# Minibinder designs against an Enterobacterales Abi family protein

Target, an Abi family protein from Enterobacterales: MPTTLYSKPYRTPADLINDLKSKKLEFLDEAEAENTLSQISYYHFKIYLHPLLDPASPGGKHYRKDEYFEYGVELYRFDEKLRVLLFGVIARRLC

Starting binder: SESEEELEELNESFIEEVAESLLALSSRPRGAEIIARRIKLFIEGFEVLLRRAEENGDERFAQQIERMMDFLRFLLDAVESGDFDALEEFISN

Predicted structure:
Amino acid sequence: MPTTLYSKPYRTPADLINDLKSKKLEFLDEAEAENTLSQISYYHFKIYLHPLLDPASPGGKHYRKDEYFEYGVELYRFDEKLRVLLFGVIARRLC
Amino acid sequence: SESEEELEELNESFIEEVAESLLALSSRPRGAEIIARRIKLFIEGFEVLLRRAEENGDERFAQQIERMMDFLRFLLDAVESGDFDALEEFISN
């Protein structure tokens, strides 16, 4: 039974986490991060990690100290809620 | 009318969830700045929709958009001022 959880190896949640750790991003709960990354599109999600980057780091490619993956998830979820508000306004027109 | 009442109750609960999420995020370093930028982008999006609604003469839709923009401005004011008293009162009522 195919699911998005079993996508091609270069996009596994574990691979993504290792890449982010190589850029110095911290994780409070890696198991939960894997679960989150299995449920969302990383291509869209990574935009919410951008504000956590340290512009003074080499090439601006490493994350600031004391920034966590989980904060990026919170930003993503907040933005998702704003989109739901917008969709809710549009949907009520059908009445 | 029972469906409309249930949708309105769910919408109010969801509005409170948005406010609670904003409070949590605004307490973190740089949280207020990031959140303010996101809210401003959504207000700009609603302004485009508002102009289209007004051009089409769709008054009901325009009023719904304006109410949502007022809510977003209420959130933005809290985040930019750093004064969350009104927002916390909103959530508890």

All structures and effects described here are computed predictions, untested by experiment.

## 1. Positions 28, 64 and 65

Mutating the binder's arginine 28 to phenylalanine, glutamine 64 to valine and isoleucine 65 to glycine was predicted to weaken binding greatly. Arg28 had rested against target Tyr71, while the other two grazed target Val89. No reliable complex emerged, though glycine may have loosened helix 3. The starting design remained the parent.

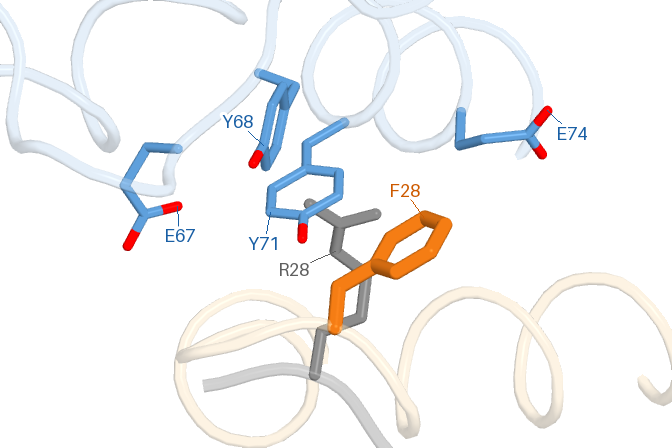
Arginine 28 to phenylalanine (old side chain gray, new orange), with target Glu67, Tyr68, Tyr71 and Glu74 in blue. The close-ups each come from a single predicted structure, whose polar contacts are dashed; a bond that most other predictions lack is treated as absent in the text.

## 2. Position 42

Changing phenylalanine 42 to aspartate was predicted to destabilize the complex severely. The ring had lain against target Asp79, Leu82 and Arg83, and the mutant could not be placed confidently. A carboxylate was probably unwelcome beside an acid and a leucine.

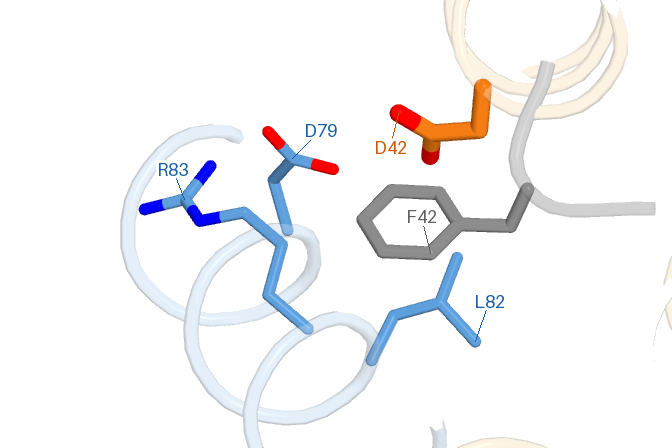
Phenylalanine 42 to aspartate, with target Asp79, Leu82 and Arg83.

## 3. Position 64

Glutamine 64 to aspartate was predicted to boost binding. Glutamine had only brushed target Val89, Arg92 and Arg93, whereas aspartate formed a salt bridge with Arg92, apparently suiting this basic patch. This design became the parent.

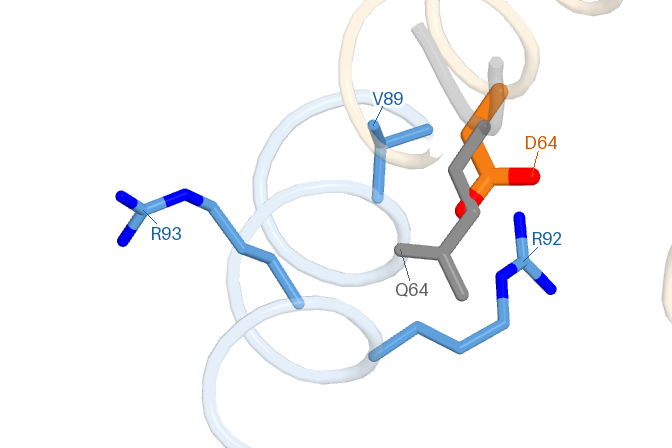
Glutamine 64 to aspartate, with target Val89, Arg92 and Arg93.

## 4. Positions 30, 42 and 68

Together, arginine 30 to glycine, phenylalanine 42 to threonine and methionine 68 to arginine were predicted to diminish binding. Gly30 removed a positive charge near target Arg64, and Thr42 retained only target Leu82. Arg68 kept methionine's contact with target Val89 and hydrogen-bonded to the Leu85 backbone, but its charge approached Arg92, a possible cost. The parent stood.

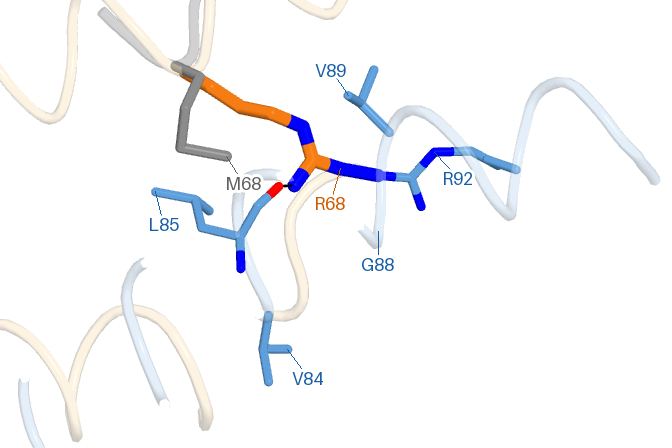
Methionine 68 to arginine, with target Val84, Leu85, Gly88, Val89 and Arg92.

## 5. Positions 9 and 35

The design with glutamate 9 to serine and isoleucine 35 to valine was predicted to stabilize the complex and became the parent. Position 9 had no lasting target contact either way, and Val35 met target Phe78 as isoleucine had. The contacts left the gain unexplained.

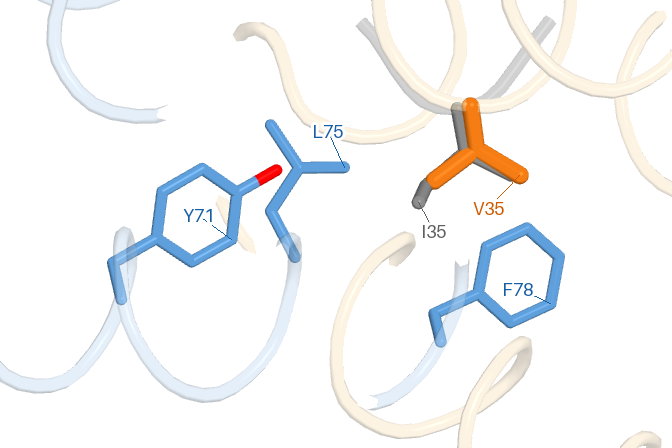
Isoleucine 35 to valine, with target Tyr71, Leu75 and Phe78.

## 6. Positions 61 and 64

Pairing phenylalanine 61 to glutamine with aspartate 64 to tyrosine was predicted to weaken binding. Gln61 traded ring contacts with target Val89 and Arg93 for a hydrogen bond to the Val89 backbone. Tyr64 reached Val89 but gave up the Arg92 salt bridge, and binder Met68 lost target Leu85 and Val89. These losses seemingly outweighed the gains, and the pair was dropped.

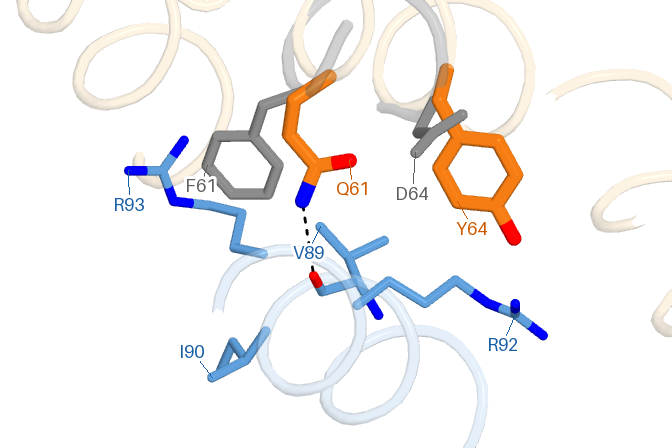
Phenylalanine 61 to glutamine and aspartate 64 to tyrosine, with target Val89, Ile90, Arg92 and Arg93.

## 7. Positions 14, 25 and 39

Phenylalanine 14 to tryptophan, leucine 25 to tryptophan and isoleucine 39 to tyrosine were jointly predicted to diminish binding sharply. Phe14 had covered target Lys81, Val84 and Leu85, while Leu25 and Ile39 both met target Phe78. No dependable pose was found, perhaps because the larger rings crowded these sites.

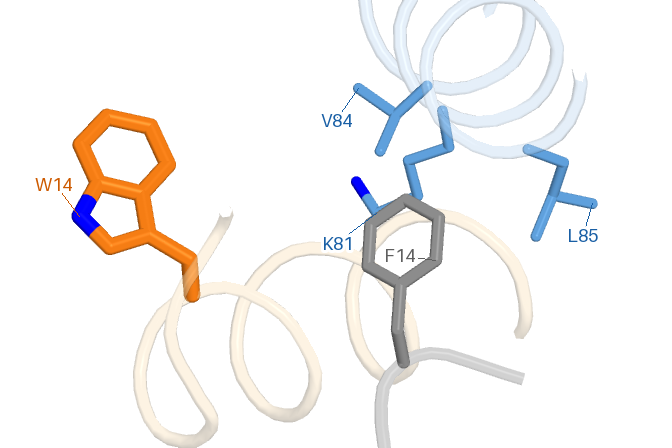
Phenylalanine 14 to tryptophan, laid onto the parent's pose, with target Lys81, Val84 and Leu85.

## 8. Position 42

On its own, phenylalanine 42 to threonine was predicted to leave binding essentially unchanged, and the parent stayed. Threonine lost target Asp79 and Arg83 but kept Leu82, while binder Leu49 gained target Leu86. The ring thus seemed dispensable, pointing to charge as the problem in design 2.

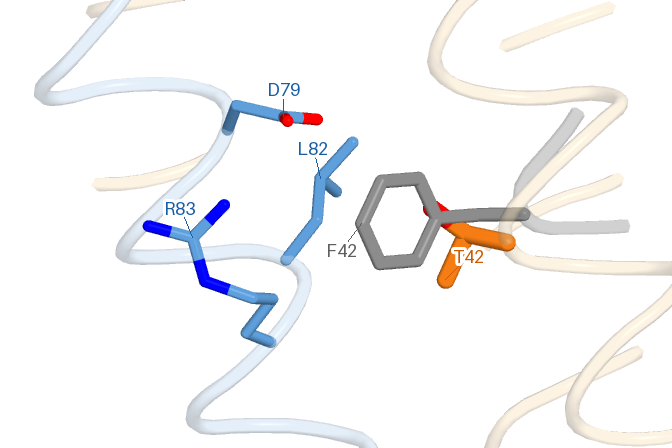
Phenylalanine 42 to threonine, with target Asp79, Leu82 and Arg83.

## 9. Positions 18, 24 and 29

Valine 18 to isoleucine, alanine 24 to lysine and proline 29 to threonine were together predicted to strengthen binding, giving a new parent. Valine had touched target Lys81, and the larger isoleucine also reached Leu82 and Leu85. Lys24 added a salt bridge to target Glu74, while position 29 stayed unengaged. Both extra hydrophobic burial and charge pairing plausibly helped.

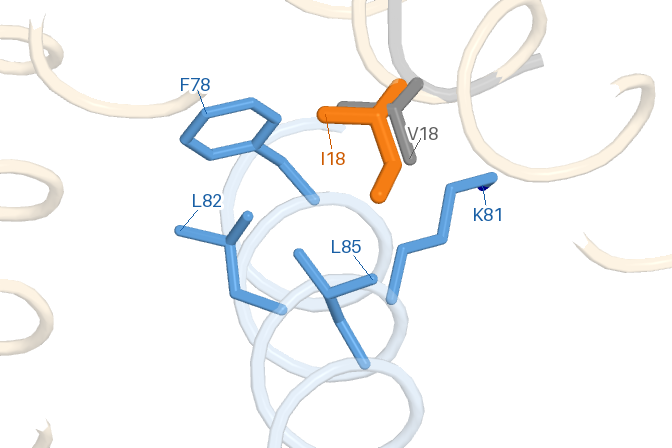
Valine 18 to isoleucine, with target Phe78, Lys81, Leu82 and Leu85.

## 10. Position 17

Shortening glutamate 17 to aspartate had no appreciable predicted effect on binding. Glutamate had skimmed target Lys81, and aspartate formed a salt bridge with it, perhaps too exposed to water to matter. The parent was retained.

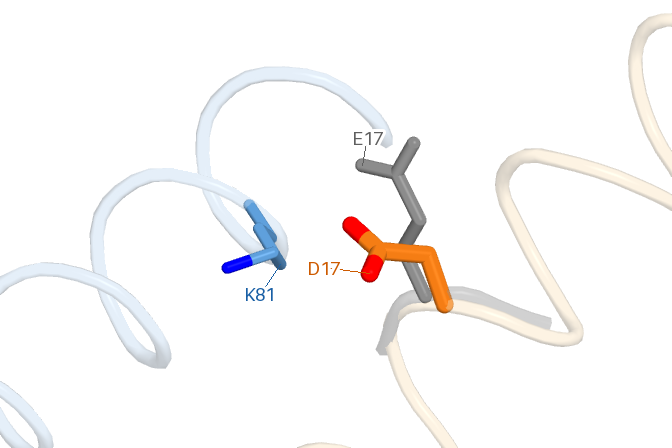
Glutamate 17 to aspartate, with target Lys81.

## 11. Positions 14, 21 and 34

Combining phenylalanine 14 to aspartate, serine 21 to methionine and isoleucine 34 to leucine was predicted to destabilize the complex markedly. Asp14 paired with target Lys81 but lost Val84, and Leu34 lost target Tyr71. Met21 reached target Arg77 and Phe78, where serine had made little contact. Replacing a ring with a charge beside target Leu85 may have been costly.

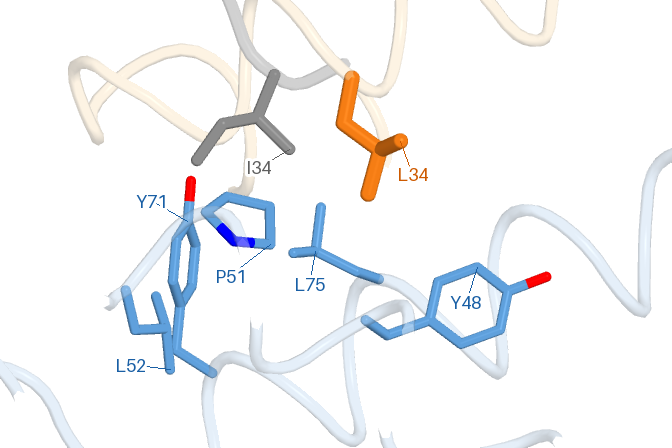
Isoleucine 34 to leucine, with target Tyr48, Pro51, Leu52, Tyr71 and Leu75.

## 12. Positions 10, 30 and 46

Leucine 10 to phenylalanine, arginine 30 to glycine and phenylalanine 46 to leucine were collectively predicted to boost binding and were carried forward. Position 10 stayed off the interface. Leu46 only grazed target Leu86, where phenylalanine had covered Leu86 and Val89, but binder Met68 gained Leu86. Gly30 removed a like charge near target Arg64, yet binder Arg28 and Arg60 now approached target arginines, so the contacts offered no clear explanation.

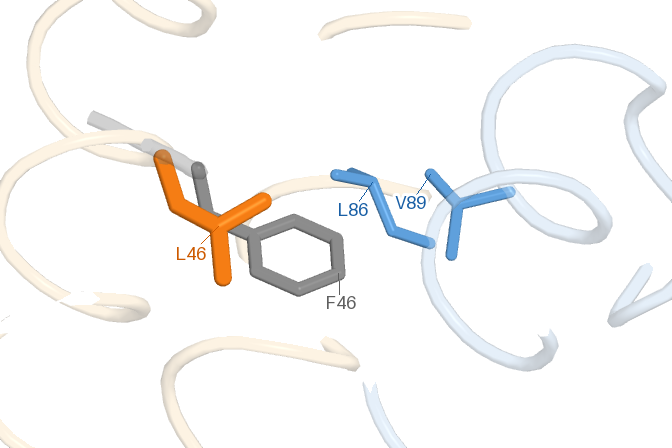
Phenylalanine 46 to leucine, with target Leu86 and Val89.

## 13. Positions 14 and 38

With phenylalanine 14 to tyrosine and arginine 38 to serine, binding was predicted to weaken greatly. Tyr14 kept the ring's contacts and added a hydrogen bond to the target Lys81 backbone. Ser38 hydrogen-bonded to target Asp79 but lost arginine's salt bridge there and its contact with Leu75. That loss seemed the likelier cause, though neither mutation was isolated.

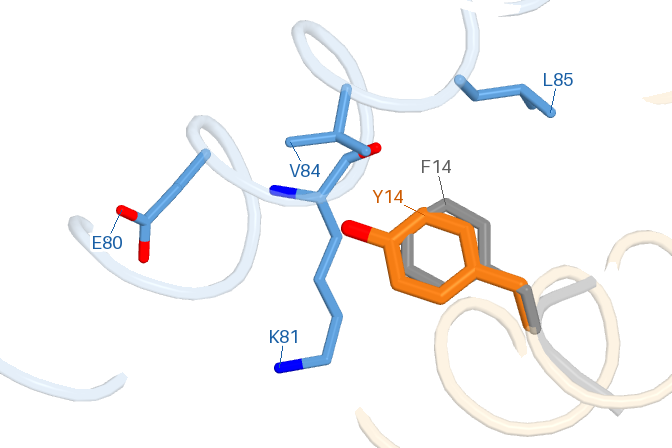
Phenylalanine 14 to tyrosine, with target Glu80, Lys81, Val84 and Leu85.

## 14. Positions 34 and 35

Isoleucine 34 to glycine with valine 35 to isoleucine was predicted to diminish binding substantially. Ile34 had nestled among target Pro51, Tyr71 and Leu75, which glycine could scarcely reach. Ile35 still met target Phe78, as in earlier parents, so the emptied site was the stronger suspect.

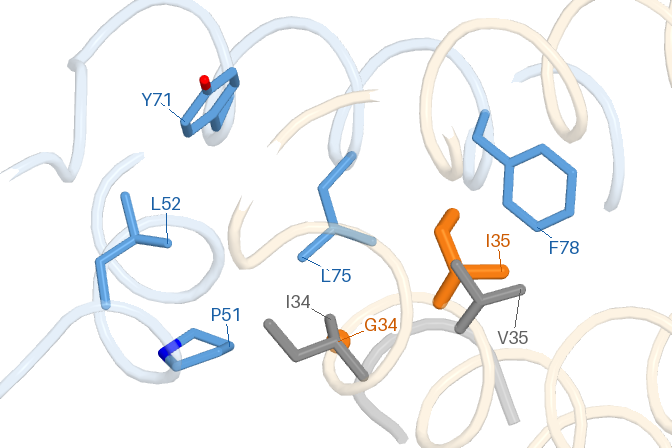
Isoleucine 34 to glycine and valine 35 to isoleucine, with target Pro51, Leu52, Tyr71, Leu75 and Phe78.

## 15. Positions 14, 17 and 25

Introducing phenylalanine 14 to tryptophan, glutamate 17 to methionine and leucine 25 to alanine was predicted to destabilize the complex severely. Phe14 and Glu17 had contacted target Lys81, and Leu25 had spanned target Tyr71, Glu74, Leu75 and Phe78. The pose became uncertain, possibly because tryptophan overfilled one site while alanine underfilled another.

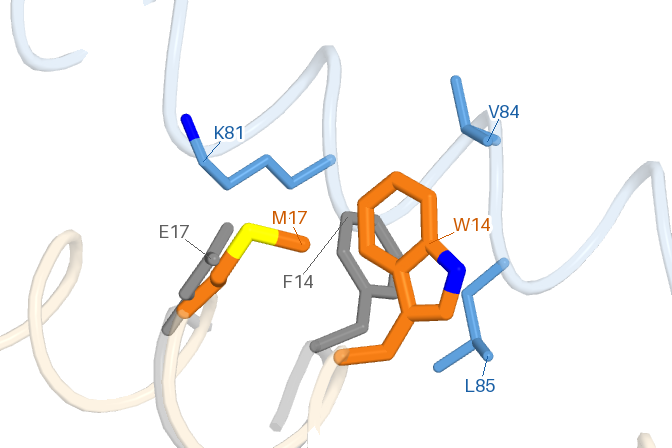
Phenylalanine 14 to tryptophan and glutamate 17 to methionine, with target Lys81, Val84 and Leu85.

## 16. Positions 42, 64 and 88

Phenylalanine 42 to histidine, aspartate 64 to glutamine and glutamate 88 to arginine left predicted binding about level, so the parent stayed. His42 kept target Leu82, exchanged Arg83 for Leu86 and hydrogen-bonded to Asp79. Asp64 had already lost its salt bridge to target Arg92, perhaps making glutamine harmless. Position 88 had no steady target partner.

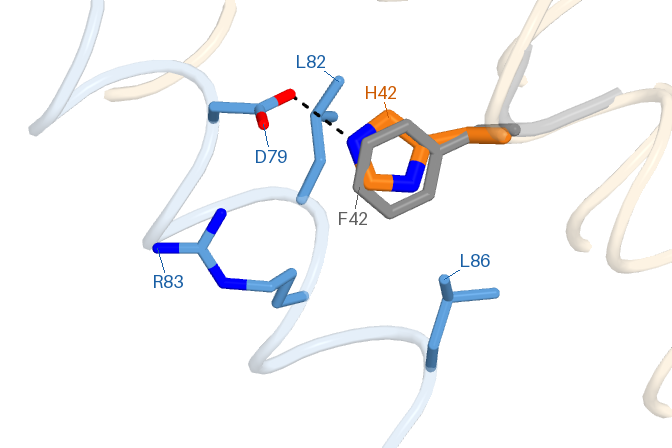
Phenylalanine 42 to histidine, with target Asp79, Leu82, Arg83 and Leu86.

## 17. Positions 21, 22 and 49

The combination of serine 21 to isoleucine, leucine 22 to lysine and leucine 49 to tyrosine was predicted to weaken binding drastically. Ser21 and Leu49 had been marginal contacts, but Leu22 had leaned on target Phe78. No credible complex was obtained, and a charge in that hydrophobic spot was one plausible cause.

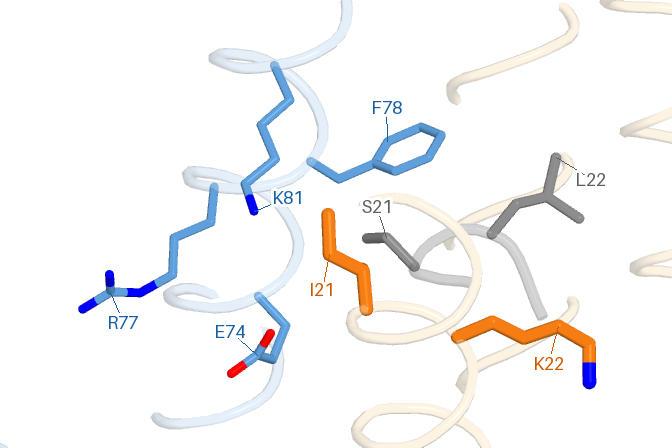
Serine 21 to isoleucine and leucine 22 to lysine, with target Glu74, Arg77, Phe78 and Lys81.

## 18. Positions 14, 25 and 28

Mutating phenylalanine 14 to glutamate, leucine 25 to tryptophan and arginine 28 to tyrosine was predicted to diminish binding steeply. This altered the hydrophobic contacts with target Leu85 and Phe78 and removed the arginine that paired with target Glu67. Without a trustworthy pose, the effects could not be separated.

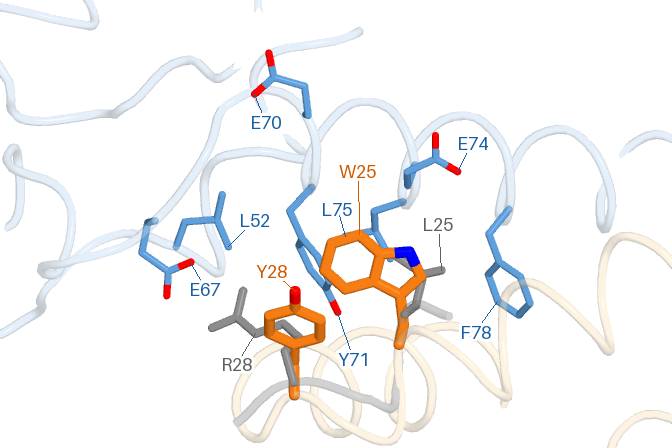
Leucine 25 to tryptophan and arginine 28 to tyrosine, laid onto the parent's pose, with target Leu52, Glu67, Glu70, Tyr71, Glu74, Leu75 and Phe78.

## 19. Position 25

Swapping leucine 25 to isoleucine was predicted to destabilize the complex. Isoleucine kept target Glu74, Leu75 and Phe78, but both the side-chain contact and the backbone hydrogen bond to Tyr71 disappeared. Since the residues are isomers, shape evidently mattered.

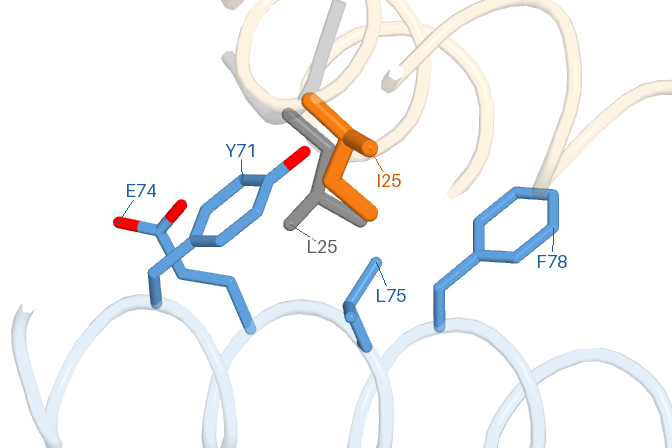
Leucine 25 to isoleucine, with target Tyr71, Glu74, Leu75 and Phe78.

## What the predictions favored

Design 12, which accumulated the mutations of designs 3, 5 and 9, was the best overall. It had a confidently modelled interface and was predicted to bind far more strongly than the starting design.

Final binder: SESEEELESFNESFIEEIAESLLKLSSRTGGAEIVARRIKLFIEGLEVLLRRAEENGDERFAQDIERMMDFLRFLLDAVESGDFDALEEFISN

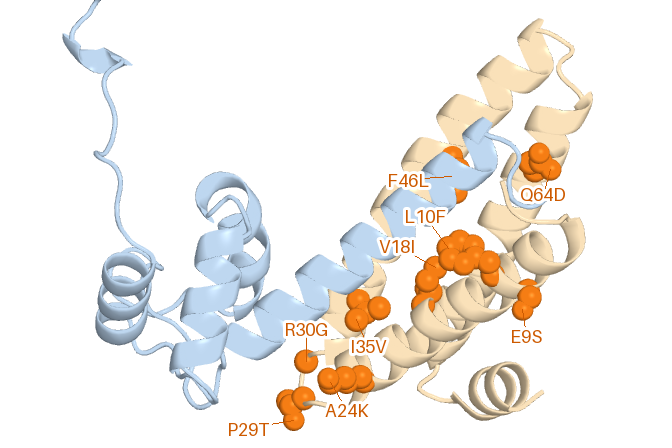
The final complex, with the target pale blue, the binder pale orange and side chains differing from the start as orange spheres.

The predictions favored well-fitted hydrophobic side chains along the target helix running from Tyr71 to Ile90. Binder Leu22, Leu25, Val35 and Ile39 surrounded target Phe78, and Ile34 covered Pro51, Tyr71 and Leu75. Binder Phe14, Ile18, Met68 and Phe71 gathered around target Leu85, with Phe61 against Val89 and Ile90. Leucine at 25 had direct support. Every design replacing Phe14 or Ile34 fared far worse, although always alongside other mutations.

Around this core, the models favored positive binder residues opposite target acids: Lys24 with Glu74, Arg28 with Glu67 and Arg38 with Asp79. Aspartate at binder position 64 helped near target Arg92 initially but later seemed optional, and position 42 tolerated phenylalanine, threonine or histidine. The predictions argued against aspartate at 42 and, less directly, against charges at 14, 22 or 68, tryptophan at 14 or 25, and truncation at 25, 34 or 38.